# Minibinder design against an Actinomycetes UBP-type domain

The target was a UBP-type domain-containing protein from Actinomycetes, and the sequence used may represent a single domain of it.

Target sequence: MRDHSDHAGQAFTLRSMNGCPHAAELPTPEPSPRWETCPDCLESGQHPVQLRLCLSCGNVGCCDSSAGRHATKHAGDTGHQVMRSFQPGESWRWCYSCQSLV

The site centred on target strand residues Arg52, Met83, Trp94, Gln99 and Leu101. Target loops added Gln50, Asp64, Ser65, Arg69, Glu90, Trp92 and Tyr96.

Starting binder, 88 residues: HNYYFLLKLKKLFEKFQNIIERYLAKNGKASISLFWEVFSKIMDGYLSDEILDKIHKVIKENWDDYDNGKIGVDDLLELVWDKMMELV

The predicted pose of the binder on its target:
Amino acid sequence: MRDHSDHAGQAFTLRSMNGCPHAAELPTPEPSPRWETCPDCLESGQHPVQLRLCLSCGNVGCCDSSAGRHATKHAGDTGHQVMRSFQPGESWRWCYSCQSLV
Amino acid sequence: HNYYFLLKLKKLFEKFQNIIERYLAKNGKASISLFWEVFSKIMDGYLSDEILDKIHKVIKENWDDYDNGKIGVDDLLELVWDKMMELV
């Protein structure tokens, strides 16, 4: 298992850097967050573990470690494919269909 | 579990590892929420919630050692792989 980290310098980076068409179509500047927390969790009596921000529309939903998985549900309901972490100090973005950081 | 399932898990783990290593090469440091989110999304549908919770615990228990440099990302990845293999 120790050798599974060796990519031999083969950089299949196209998809994770500039190959994601969904990241290329995002609004600039990013949408303002519509909520401070996951409203679907509040309505359901659930507690979000972490929060995600939809970069297409500003929806805020809970992460996949949360019972509701509301950010992923939002992506499925709307077709919006790119979210970022909405945790303080974090800026990483994920594309659901590309299944990679973008 | 059978050979094909274990081979699939190995391929998924290699994808997870590659994503994390590429991110670290560009950014220098990962947060625990990034590390966990990528793992859980890659493994979605292949590991039960019970197994995922136990792996999450291993990550949490060792995160301070990684964050302060006592262990490297390769040590953390090995701990996760070893735990996953123990549970499946």
């Amino acid at each position: 298992m120790r050798d599974h980290s060796d990519h031999a310098g083969q950089a299949f980076t196209l998809r994770s850097m500039n190959g994601c068409p969904h990241a290329a179509e995002l609004p600039t500047p990013e949408p303002s967050p519509r909520w401070e927390t996951c409203p679907d969790c509040l309505e359901s009596g659930q507690h979000p573990v972490q929060l995600r921000l939809c970069l297409s529309c500003g929806n805020v939903g809970c992460c996949d470690s949360s019972a509701g998985r509301h950010a992923t549900k939002h992506a499925g309901d709307t077709g919006h494919q790119v979210m970022r972490s909405f945790q303080p100090g974090e800026s990483w973005r994920w594309c659901y269909s590309c299944q990679s950081l973008v | 579990h059978n050979y094909y399932f274990l081979l699939k898990l190995k391929k998924l783990f290699e994808k997870f590892q590659n994503i994390i290593e590429r991110y670290l090469a560009k950014n220098g440091k990962a947060s625990i929420s990034l590390f966990w989110e990528v793992f859980s999304k890659i493994m979605d549908g292949y590991l039960s919630d019970e197994i995922l919770d136990k792996i999450h615990k291993v990550i949490k228990e060792n995160w301070d050692d990684y964050d302060n440099g006592k262990i490297g990302v390769d040590d953390l990845l090995e701990l996760v792989w070893d735990k996953m293999m123990e549970l499946v």

The binder initially engaged mainly through helices 1 and 2. Each variant was made from the best design so far, called the parent sequence, and compared with it. All structures and binding outcomes came from computation rather than measurement.

## 1. Mutation at binder position 78

Tryptophan in place of Glu78 left predicted binding about where it was. Neither side chain at this helix 4 position kept a steady contact with the target. A salt bridge appeared elsewhere, between binder Asp49 and target Arg69, without evident benefit. The mutation was not kept.

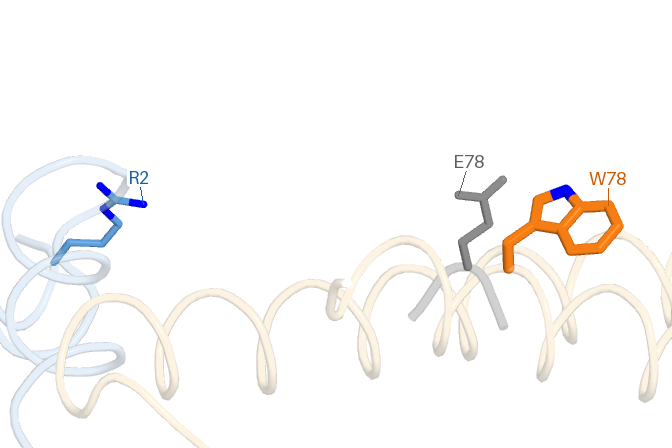
Tryptophan in place of binder Glu78 is shown with target Arg2, with the old side chain gray, the new one orange and target residues blue. These views use one predicted model apiece and draw its polar contacts as dashes; only those that persist from model to model count as bonds in the text.

## 2. Mutations at binder positions 23, 26 and 33

With glutamate in place of Tyr23, histidine in place of Lys26 and alanine in place of Ser33, the binder was predicted to fall far behind the parent sequence. On helix 1, Tyr23 had rested against target Leu101 and Lys26 had grazed target Met17. Ser33, on helix 2, had lightly touched target Gln50, Arg52, Glu90 and Trp92.

The variant could not be placed reliably and was dropped. A charge beside the nonpolar Leu101 may have been costly, but no mutation was tested alone.

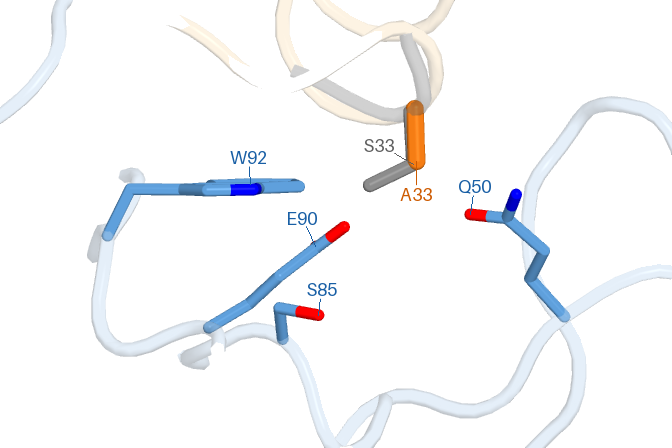
Alanine in place of binder Ser33 is overlaid on the earlier pose, with target Gln50, Ser85, Glu90 and Trp92.

## 3. Mutation at binder position 21

Predicted affinity with glutamine in place of Glu21 was essentially unchanged. Although it lay on helix 1, this position had no lasting target contact before or after, which probably made its charge unimportant. The parent sequence stayed.

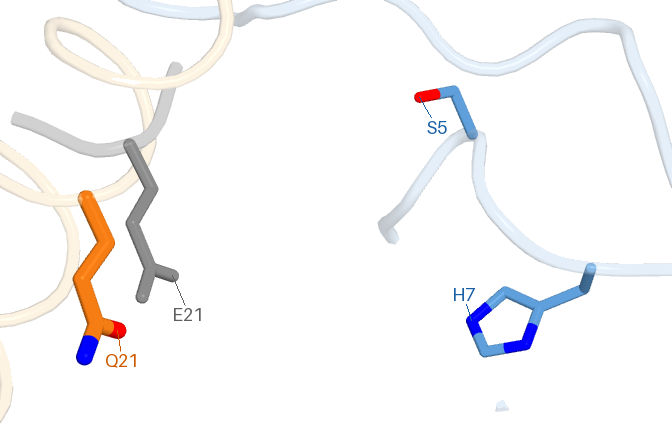
Glutamine in place of binder Glu21 is shown with target Ser5 and His7.

## 4. Mutation at binder position 41

Phenylalanine in place of Lys41 shifted predicted binding favorably. The lysine, on helix 2, had formed a salt bridge with target Asp64 and a hydrogen bond to target Thr72 while lying against target Trp94 and Tyr96. Phenylalanine gave up both polar bonds and packed against target Asp64, Met83, Trp94 and Tyr96.

This largely nonpolar patch probably suited an aromatic ring better than a charged group, which is costly to withdraw from water. The mutation was carried forward.

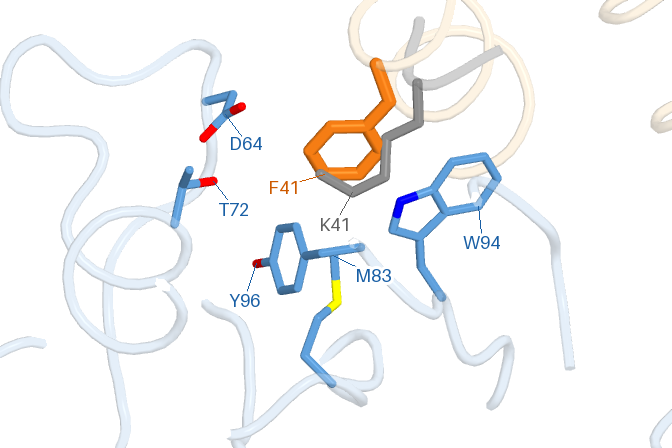
Phenylalanine in place of binder Lys41 is shown with target Asp64, Thr72, Met83, Trp94 and Tyr96.

## 5. Mutations at binder positions 15 and 37

With arginine in place of Lys15 and asparagine in place of Glu37, the binder was expected to underperform the parent sequence. Lys15, on helix 1, had only brushed target Gln99, whereas arginine hydrogen-bonded to the target backbone at Cys98 and Gln99. On helix 2, asparagine met target Trp92 but reduced the salt bridge with target Arg52 to a hydrogen bond. Binder Phe41 also exchanged its contacts with target Asp64 and Tyr96 for Trp92.

Losing the charge pair may have outweighed the new bonds. Neither mutation was kept.

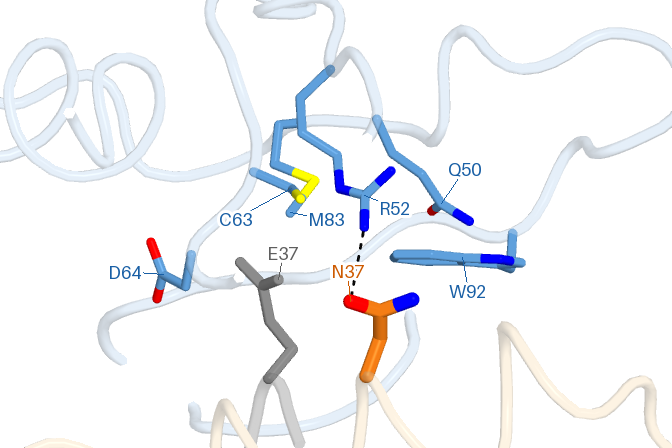
Asparagine in place of binder Glu37 is shown with target residues including Arg52, Asp64 and Trp92.

## 6. Mutation at binder position 34

Valine in place of Leu34 shifted predicted binding unfavorably. Both residues packed from helix 2 against target Trp92 and Leu101, so the contacts did not explain the loss. Valine branches close to the backbone and generally suits helices less well, which may have contributed. Leucine was retained.

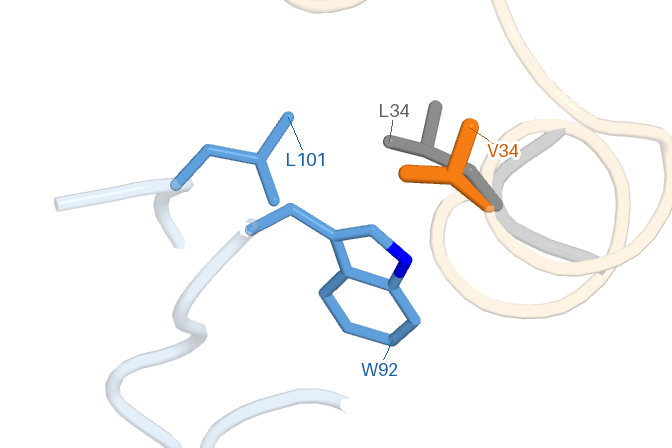
Valine in place of binder Leu34 is shown with target Trp92 and Leu101, with the old binder overlaid on the new pose.

## 7. Mutation at binder position 34

With glutamate in place of Leu34, predicted affinity dropped sharply. Leucine had covered target Trp92 and Leu101, and the variant yielded no dependable arrangement of the complex. Those nonpolar side chains probably offered a carboxylate little compensation for lost water. The mutation was discarded.

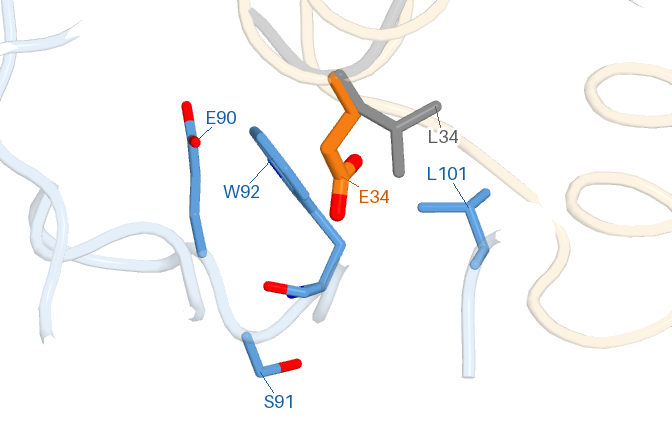
Glutamate in place of binder Leu34 is overlaid on the earlier pose, with target Glu90, Ser91, Trp92 and Leu101.

## 8. Mutations at binder positions 31, 33 and 41

With glutamine in place of Ser31, proline in place of Ser33 and leucine in place of Phe41, the binder was predicted to trail the parent sequence by a wide margin. Loop residue Ser31 and nearby Ser33 had both hydrogen-bonded to target Glu90, while Phe41 had covered the patch around target Trp94.

The new contacts were too uncertain to interpret. Proline could have distorted helix 2, glutamine could have crowded the loop, or leucine could have covered the patch less fully. None was kept.

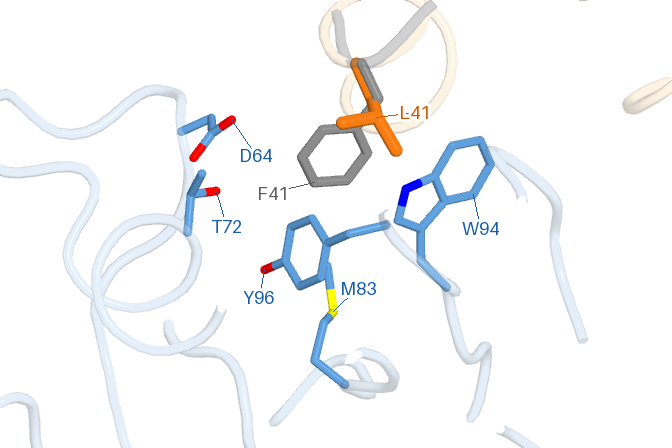
Leucine in place of binder Phe41 is overlaid on the earlier pose, with target Asp64, Thr72, Met83, Trp94 and Tyr96.

## 9. Mutations at binder positions 15, 33 and 37

Predicted affinity with serine in place of Lys15, tryptophan in place of Ser33 and arginine in place of Glu37 was greatly reduced. The original residues had, respectively, grazed target Gln99, hydrogen-bonded to target Glu90 and paired with target Arg52.

No reliable complex emerged. Repulsion between the new arginine and target Arg52 was a plausible cause, as was the bulk of tryptophan. The parent sequence stayed.

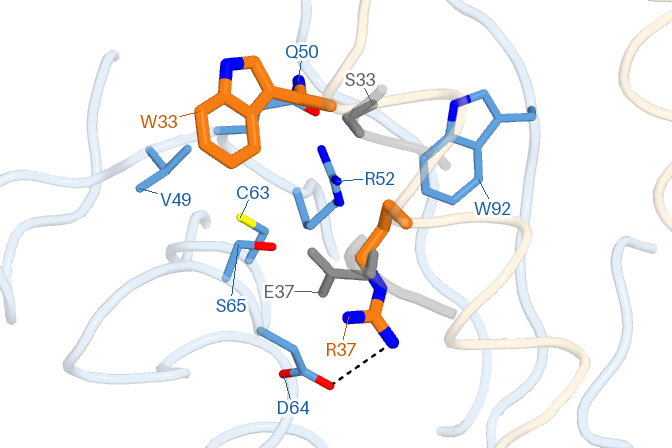
Arginine in place of binder Glu37 and tryptophan in place of Ser33 are shown with target residues including Gln50, Arg52, Asp64 and Trp92.

## 10. Mutations at binder positions 15, 37 and 56

Arginine in place of Lys15, valine in place of Glu37 and asparagine in place of His56 together weakened predicted binding. The binder moved, with its Arg15 settling against target Phe12. Valine touched target Trp92 but could not replace the salt bridge to target Arg52. On helix 3, asparagine lost histidine's faint contact with target Ser65.

This again suggested a role for the negative charge of Glu37, although that residue was never changed alone. The variant was dropped.

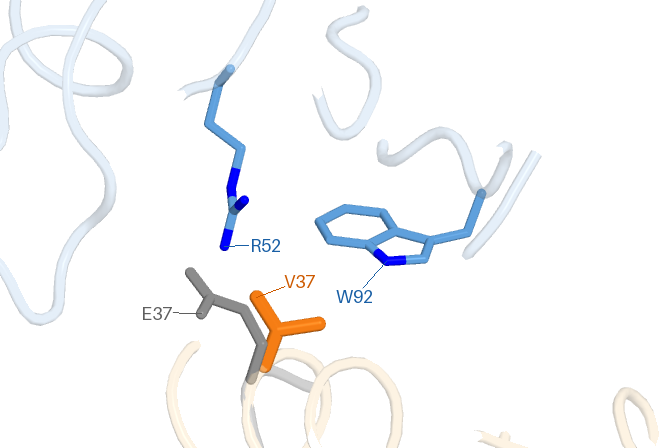
Valine in place of binder Glu37 is shown with target Arg52 and Trp92, with the old binder overlaid on the new pose.

## 11. Mutations at binder positions 34 and 36

With alanine in place of Leu34 and tyrosine in place of Trp36, the binder was predicted to outbind the parent sequence. Alanine stayed against target Trp92 but no longer reached target Leu101. Tyrosine, also on helix 2, lost tryptophan's hydrogen bond to target Ser65 and found no steady partner. Binder Ser31 gained a hydrogen bond to target Trp92.

Alanine is small and nonpolar and, unlike valine, strongly favors helices, so it may have let helix 2 settle better. The two effects were not separated, and both mutations were carried forward.

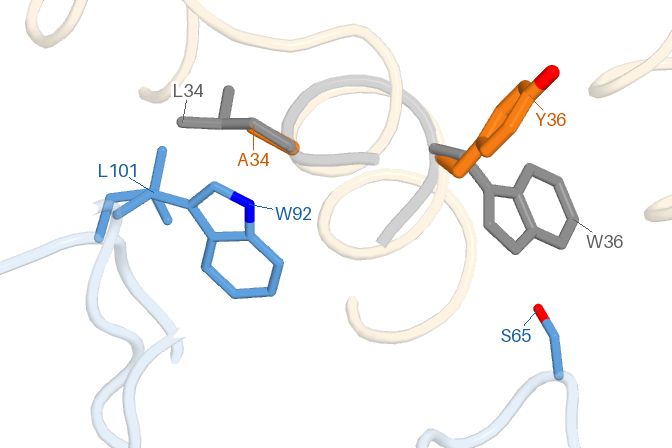
Alanine in place of binder Leu34 and tyrosine in place of Trp36 are shown with target Ser65, Trp92 and Leu101.

## 12. Mutations at binder positions 18, 19 and 56

Modelled affinity with glutamate in place of Asn18, asparagine in place of Ile19 and glutamate in place of His56 was reduced. On helix 1, position 18 remained without a steady partner. Ile19 had packed against target Leu101, whereas asparagine met target Trp94 and hydrogen-bonded to the target backbone at Gln99 and Leu101. Binder Glu56 bonded to target Ser65.

The binder also shifted, and its Ser31 and Ser33 lost hydrogen bonds to target Trp92. The new polar bonds may not have repaid these losses and the missing hydrophobic contact. The mutations were discarded.

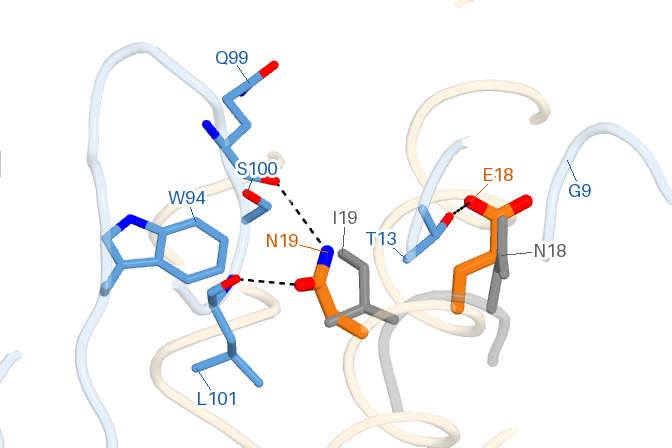
Asparagine in place of binder Ile19 and glutamate in place of Asn18 are shown with target residues including Trp94, Gln99 and Leu101.

## 13. Mutation at binder position 22

Glutamine in place of Arg22 made predicted binding much weaker. Arginine had reached from helix 1 to target Met17, a contact glutamine did not maintain. As the binder repositioned, its Ser31 lost packing with target Glu90 and its bond to target Trp92, and binder Val38 left target Leu101.

New contacts with target Gln50, Cys63 and Gln99 apparently did not compensate. Arginine may have helped orient the binder, and it was retained.

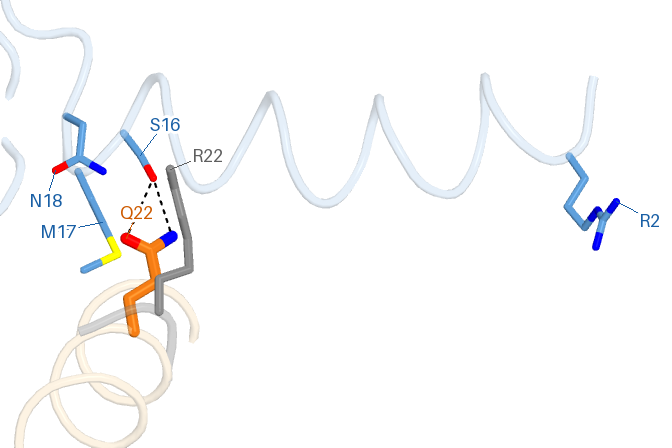
Glutamine in place of binder Arg22 is shown with target Arg2, Ser16, Met17 and Asn18.

## 14. Mutations at binder positions 24 and 56

With glutamate in place of both Leu24 and His56, the binder was predicted to track the parent sequence closely. Position 24, on helix 1, had no steady target contact in either form. Glu56 turned a light touch on target Ser65 into a hydrogen bond, and binder Glu37 gained contact with target Asp64.

This tolerance of Glu56 suggested that the loss in variant 12 arose from its other mutations, most plausibly at position 19. The parent sequence stayed.

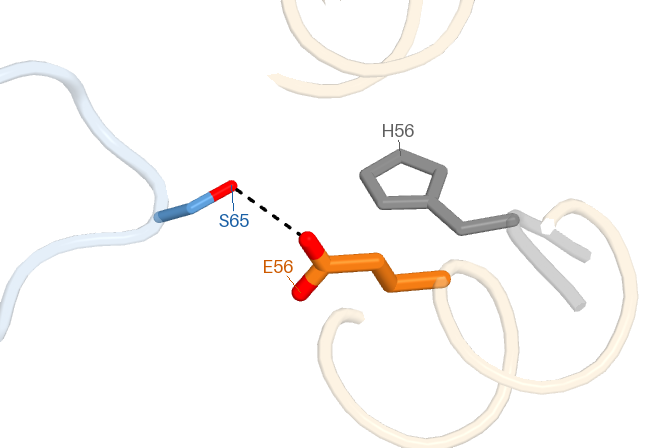
Glutamate in place of binder His56 is shown with target Ser65.

## 15. Mutations at binder positions 22 and 34

Computed affinity with serine in place of both Arg22 and Ala34 was lower. Position 22 still met target Met17 and position 34 still met target Trp92, so the contacts offered no clear explanation. A shorter side chain at 22 or a more polar one at 34 may have buried less nonpolar surface. Neither mutation was kept.

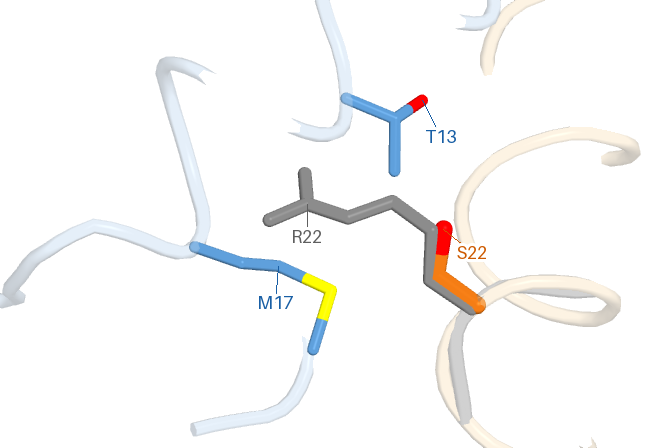
Serine in place of binder Arg22 is shown with target Thr13 and Met17, with the old binder overlaid on the new pose.

## 16. Mutations at binder positions 23, 26 and 42

Phenylalanine in place of Tyr23, alanine in place of Lys26 and threonine in place of Ile42 together shifted predicted binding favorably. Phenylalanine preserved the packing against target Trp92 and Leu101, and alanine lost a marginal contact with target Met17. On helix 2, threonine only skimmed target Trp94 and Gln99, as isoleucine had.

The binder moved, and its Lys15 gained a hydrogen bond to the backbone of target Gln99. Binder Ser31 and Ser33 left target Glu90 for Gln50, and Ser31 lost its bond to target Trp92. This repositioning may have produced the gain, but no single mutation could be credited. All three were kept.

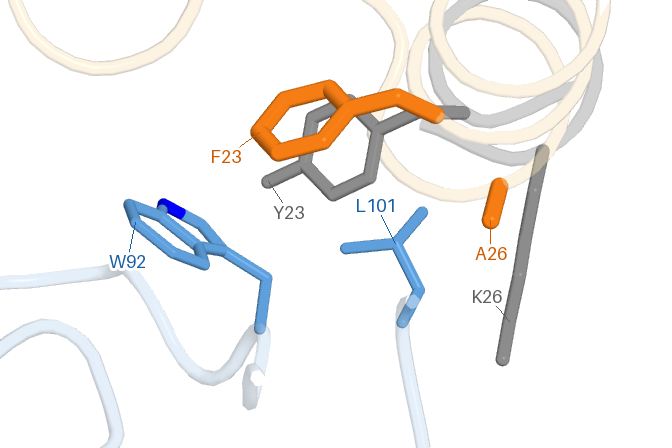
Phenylalanine in place of binder Tyr23 and alanine in place of Lys26 are shown with target Trp92 and Leu101, with the old binder overlaid on the new pose.

## Final design

Variant 16 was the best design overall, with a confidently modelled interface and far better predicted binding than the start. Its accumulated mutations gave it Phe23, Ala26, Ala34, Tyr36, Phe41 and Thr42.

Final sequence: HNYYFLLKLKKLFEKFQNIIERFLAANGKASISAFYEVFSFTMDGYLSDEILDKIHKVIKENWDDYDNGKIGVDDLLELVWDKMMELV

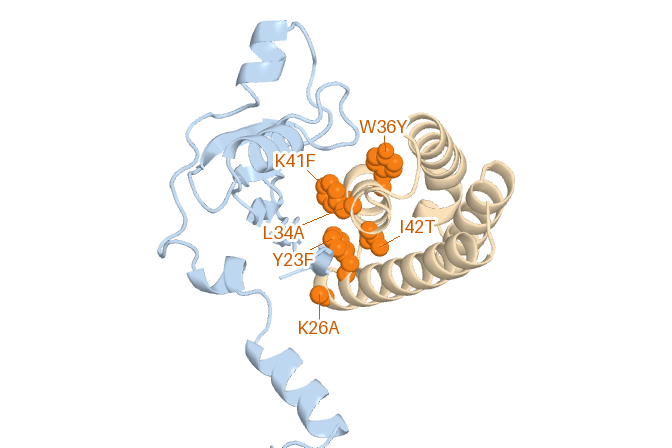
The final complex is shown with the target pale blue, the binder pale orange and the side chains that differ from the start as orange spheres.

## What the predictions favored

The predictions favored nonpolar coverage of target Met83, Trp92, Trp94, Tyr96 and Leu101. Phenylalanine at binder position 41 had the clearest support, as the only gain from a single mutation. Binder Ile19, Val38, an aromatic ring at 23 and a small, helix-friendly alanine at 34 completed this face.

Around it, the favored design paired binder Glu37 with target Arg52, despite the like charge of target Asp64 nearby, and kept small polar residues at 31 and 33. On binder helix 3, Asp49 and Asp53 formed salt bridges with target Arg69, though neither was varied. Arginine was preferred at binder position 22, even though it was not among the final contacts.

The predictions argued directly against valine or glutamate at binder position 34 and glutamine at 22. Combined mutations also cautioned, less conclusively, against removing the negative charge at 37, placing asparagine at 19 or glutamate at 23, and introducing proline or a bulky residue at 33.